# A nanobody against a Brix domain-containing protein

The target is a Brix domain-containing protein from Candidatus Micrarchaeota.

Target sequence: MAVYITTSKNPSQKTKTLCKAFSKLLPGSLSENRGRKGIEQIFMRAKLLGKSRVMLVYETDSLPSRICFMKIKAHSWEWAGAEIAISKFRVFRIPAELPDEIAANGPRGKEFDVLFDFDKPEGEDFIELRCERKNLSFIHRGKKLMELVL

Starting nanobody, numbered sequentially along the chain: QVQLVESGGGLVQAGDSLRLACAASGITFSNYEMGWFRQAPGKEREYIARINKDGSKTYYADSVKGRYTISRDNAKNTAYLQMNSLKPEDTANYYCAARKQYFLSVYEELFDYWGQGTQVTVSS

Nothing here has been measured in a laboratory: the structures and their effects on binding are all computed predictions.

## The CDR3 loop at target R34 and Y58

The first round makes the change E109W in the binder's CDR3 loop. E109 forms a salt bridge with target R34, rests against I39 and Y58, and hydrogen bonds to Y58. Is the variant predicted to be a weaker or stronger partner for the target?

Much weaker, it appears, and no reliable pose emerges. Tryptophan cannot pair with arginine's charge as a carboxylate does, and its bulk may not fit here. The starting design remains the parent, the best design so far on which each change is made.

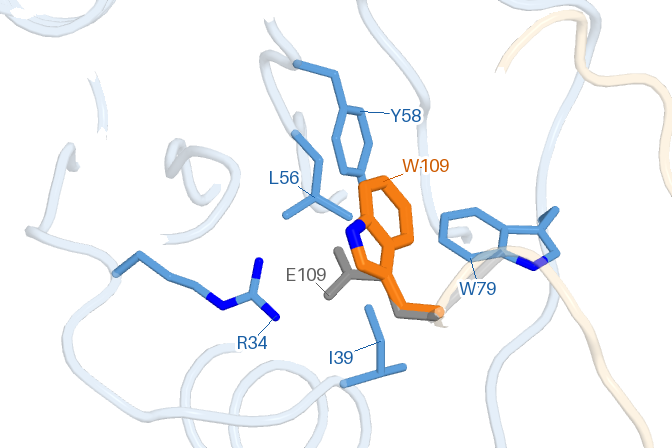
E109W laid onto the parent's pose near target R34, I39 and Y58, with the old side chain gray, the new one orange and target residues blue. The close-ups each come from a single predicted structure, whose polar contacts are dashed; the text goes by what most predictions agree on, which may be fewer bonds.

Binder S105 only grazes target Y58, R66 and E83. Is the S105T variant predicted to be worse at binding than the parent?

No, they are comparable. T105 lies against Y58 and R66, and binder Y107 gains a hydrogen bond to target S8. Threonine keeps the hydroxyl and adds only a methyl group, which may be why it is tolerated. The extra contacts bring no clear benefit, so the parent stays.

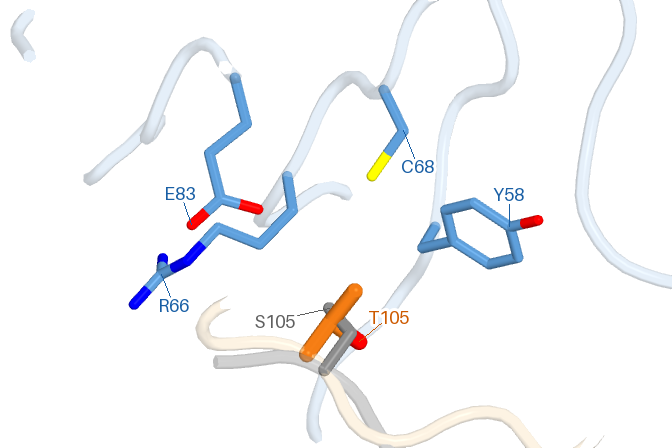
S105T beside target Y58, R66 and E83.

Binder Y107 leans on target S8 and Y58 and hydrogen bonds to the backbone of E59. Does Y107D strengthen the binder's modelled hold on the target?

No, predicted binding gets far weaker, with no dependable placement of the binder. Aspartate removes the ring that lay against Y58 and brings a negative charge toward the acidic E59, and either could be costly. The change is dropped.

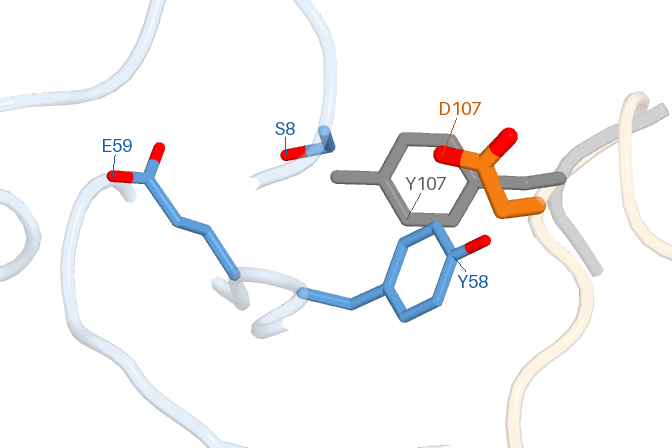
Y107D with target S8, Y58 and E59.

S105Y puts a large aromatic residue where the binder's serine skims target Y58, R66 and E83. Should we expect tighter or looser binding?

Far looser, by the prediction, and the complex takes no trustworthy pose. A residue that makes little contact need not have spare room around it, and tyrosine is probably too big for this spot. We keep serine.

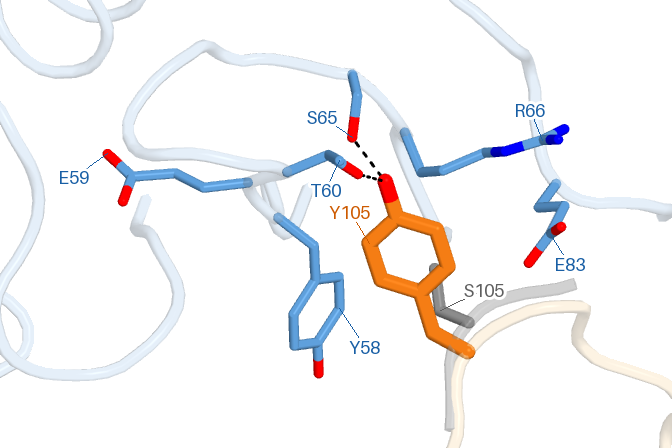
S105Y among target Y58, T60, R66 and E83.

Y107F removes just the hydroxyl from the binder tyrosine that touches target S8 and Y58 and bonds to the E59 backbone. Is it expected to enhance or reduce affinity?

It is expected to enhance it greatly, and this variant becomes the parent. F107 gives up the E59 bond and now lies against Y58 and R66. Its neighbors adjust: binder S105 gains a hydrogen bond to target R66, L110 trades target Y58 for C68, and L104 stops resting on R66.

Taken with the aspartate result, this suggests that the ring is what matters. Without a hydroxyl that needs a partner, it may be free to settle into a better position.

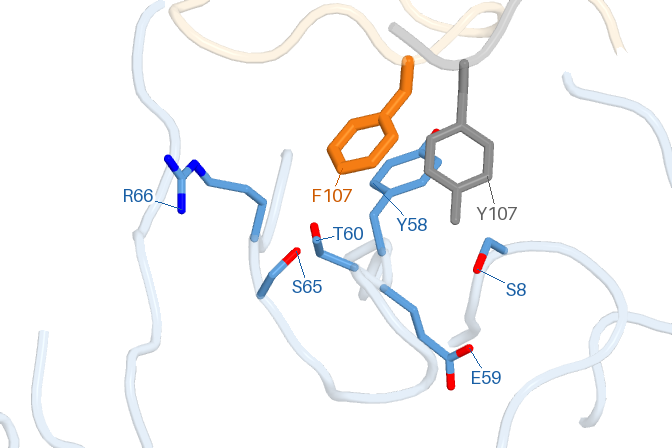
Y107F with target S8, Y58, E59 and R66.

## The surface around target W79, R66 and E83

In the new parent, binder L110 sits against target C68 and W79. How would you characterize the predicted outcome of L110E?

Severely impaired binding, with no convincing pose. Cysteine and tryptophan offer a largely nonpolar surface, and a carboxylate pressed against it would probably lose water without gaining a partner. Leucine stays.

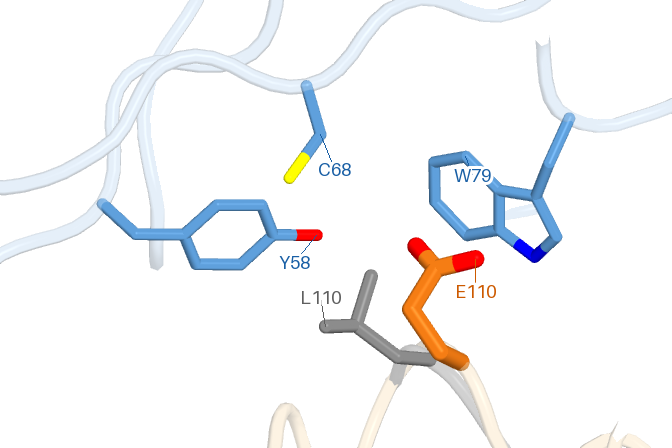
L110E laid onto the parent's pose, near target Y58, C68 and W79.

L110I replaces that same leucine, on target C68 and W79, with its isomer. Does this make a weaker or stronger partner in the prediction?

Much weaker, it appears. I110 still touches W79 but no longer C68, and binder E109 stops packing against target Y58. Isoleucine branches closer to the backbone, so the site seems to care about shape as well as hydrophobicity. The parent is unchanged.

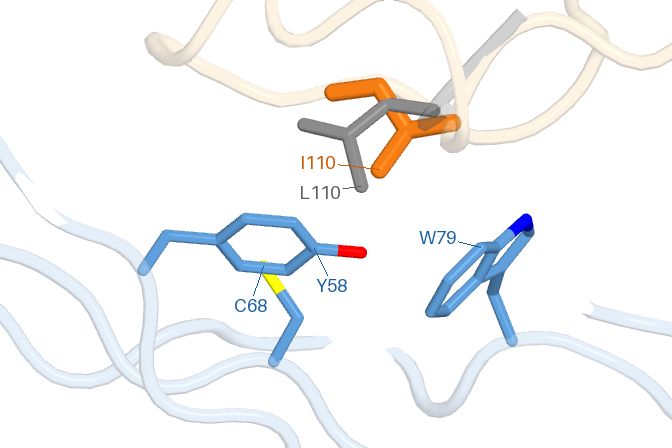
L110I against target Y58, C68 and W79.

With F107 in place, binder S105 hydrogen bonds to target R66 and E83, and its backbone also bonds to E83. Is the S105H variant expected to bind worse than the parent?

Yes, worse, and it is set aside. H105 rests against Y58 and R66 but makes none of those bonds. The neighbors slip back toward their earlier arrangement: binder F107 leaves target R66, L104 returns to it, and L110 moves from target C68 to Y58. The larger ring probably cannot sit where serine's hydroxyl does.

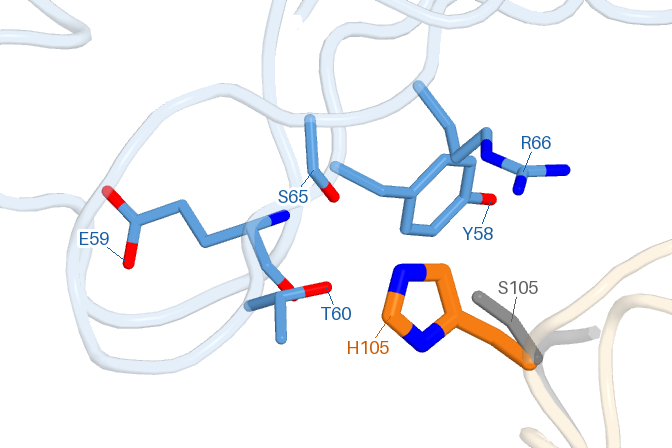
S105H, with the old binder laid onto the new pose, near target Y58, T60 and R66.

L110Y offers target C68 and W79 an aromatic ring in place of the binder's leucine. Does it strengthen the computed hold on the target?

No, the computed hold becomes far weaker, and no credible pose is found. Tyrosine is longer and more rigid, and may not fit a space that suits leucine. Together, the changes at this position point to a nonpolar site with strict demands on shape, and L110 is retained.

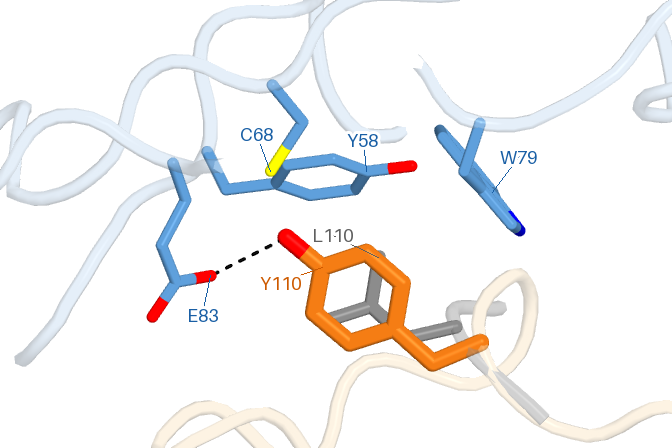
L110Y near target C68, W79 and E83.

S105N swaps the binder serine that bonds to target R66 and E83 for an amide, another group able to form hydrogen bonds. Is predicted binding tighter or looser?

Looser, so serine stays. N105 only brushes Y58 and R66, the bonds are gone, and binder L104, F107 and L110 shift their contacts just as they do with histidine. Polarity alone seems insufficient, perhaps because asparagine holds its polar atoms too far from the backbone.

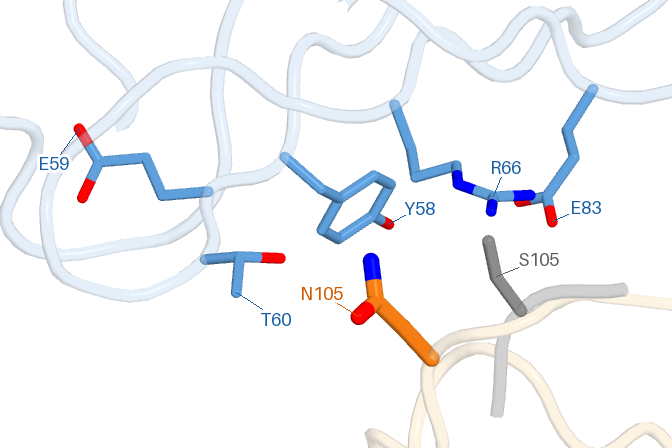
S105N beside target Y58, R66 and E83.

Now consider S105P, remembering that the binder's serine reaches target R66 with its side chain and E83 with both side chain and backbone. Is the change expected to raise or lower affinity?

It is expected to lower it sharply, and the binder's position becomes uncertain. Proline has neither a hydroxyl nor a backbone NH to donate a hydrogen bond, and its ring restricts the loop's shape. Any of these could contribute, and the change is not kept.

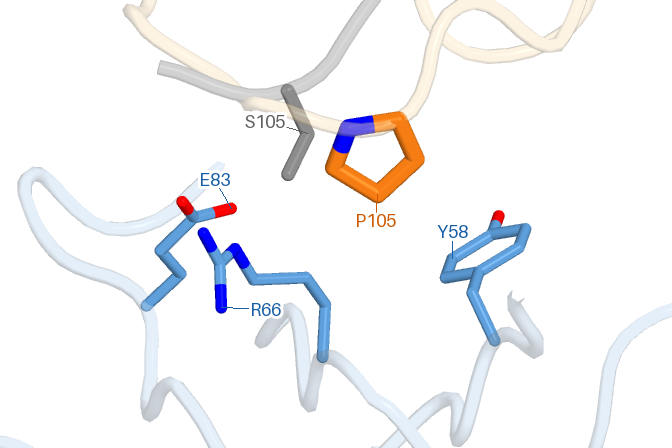
S105P with target Y58, R66 and E83.

Binder F103 spreads across target C68, W79 and E83. How would you describe the modelled effect of F103V?

Impaired binding. Of those partners, V103 reaches only W79. Binder S105 also loses its bond to target R66, and L110 its contact with target C68. Valine is probably too short to cover this patch and support the rest of the loop, so the parent stands.

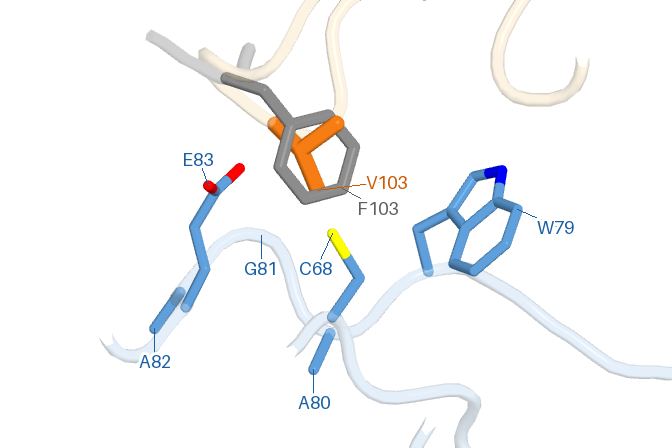
F103V over target C68, W79 and E83.

F103W puts a larger ring system on the same patch of target C68, W79 and E83. Is this variant predicted to be a weaker or stronger partner?

Weaker, it appears. W103 touches all three residues, but binder Q101 no longer rests on target W79. The bigger ring may crowd its neighbor, although the contacts only hint at this. With smaller and larger side chains both faring worse, phenylalanine looks well matched in size and stays.

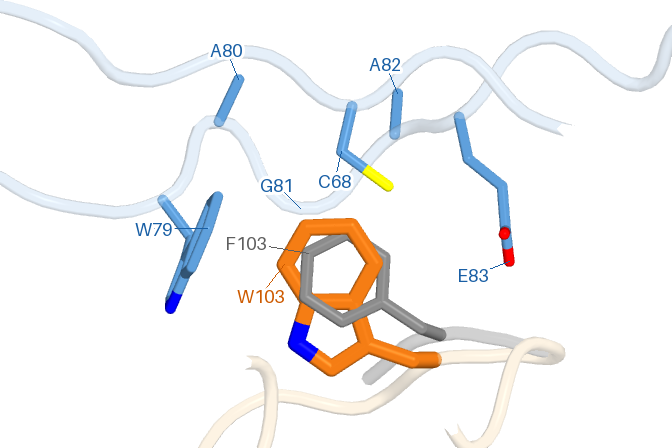
F103W over target C68, W79 and E83.

## The charged contacts at target R34, R66 and E83

E109D shortens the binder glutamate that pairs with target R34, lies against I39 and Y58, and hydrogen bonds to Y58. Is the variant worse at binding than the parent in the prediction?

No, it is better, and it becomes the parent, carrying F107 along. D109 keeps the salt bridge, the packing and the hydrogen bond, so the contacts do not explain the gain. One possibility is that a shorter side chain gives up less freedom when it settles against R34.

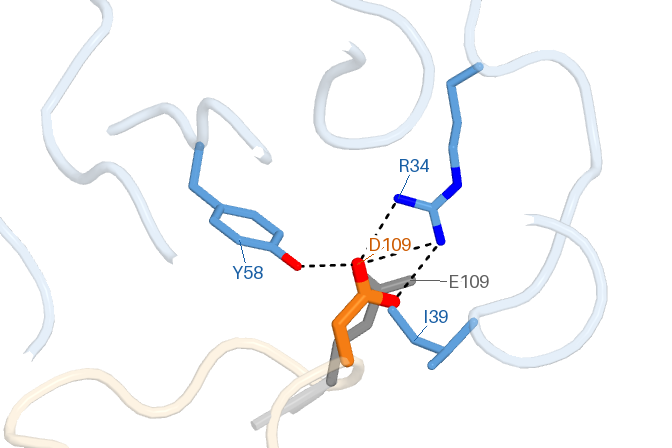
E109D with target R34, I39 and Y58.

In this parent, binder S105 still bonds to target R66 and E83. Does S105I strengthen the predicted grip on the target?

No, the predicted grip gets much weaker, and the parent is kept. I105 lies against Y58 and R66 without serine's hydrogen bonds. Binder F107 leaves target R66 and touches S8, L104 returns to R66, and Q101 gains a bond to the backbone of target G81.

Those additions evidently do not make up the loss. Threonine, also branched, was tolerated in the starting design, so the likely problem is added bulk with no hydroxyl between two charged residues.

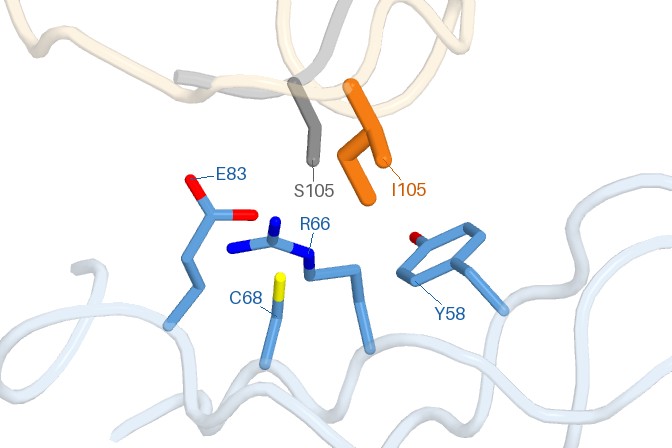
S105I among target Y58, R66 and E83.

## What the target wants from a binder

The best design carries Y107F and E109D. It is predicted to bind far better than the starting nanobody, with a confidently modelled interface.

Final sequence: QVQLVESGGGLVQAGDSLRLACAASGITFSNYEMGWFRQAPGKEREYIARINKDGSKTYYADSVKGRYTISRDNAKNTAYLQMNSLKPEDTANYYCAARKQYFLSVFEDLFDYWGQGTQVTVSS

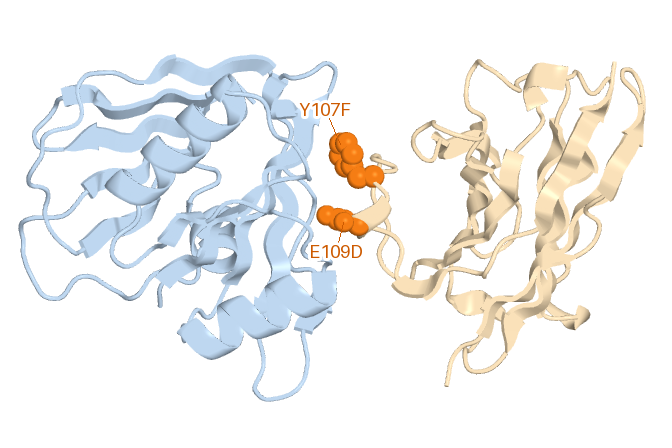
The whole final complex, with the target pale blue, the binder pale orange and the side chains that differ from the start as orange spheres.

CDR3 carries the modelled interface. The predictions favor an aromatic ring without a hydroxyl at binder position 107, against target Y58 and R66. At 109 they favor an acid that pairs with target R34 and bonds to Y58, with aspartate ahead of glutamate.

Around target W79, they favor phenylalanine at binder position 103 and leucine at 110, where even an isomer fares badly. Position 105 suits a small hydroxyl-bearing residue, with serine bonding to target R66 and E83; threonine was comparable but was tried only before Y107F. Binder Q101 on target W79 and the L104 backbone bond to target E83 complete the interface, though neither position was varied.

The predictions argue against acids at binder positions 107 and 110, against tryptophan at 109, and against shrinking or enlarging F103 or reshaping L110. They also disfavor proline or anything larger than threonine at 105. Overall, they favor side chains that fit closely and preserve their neighbors' contacts over ones that simply add bulk.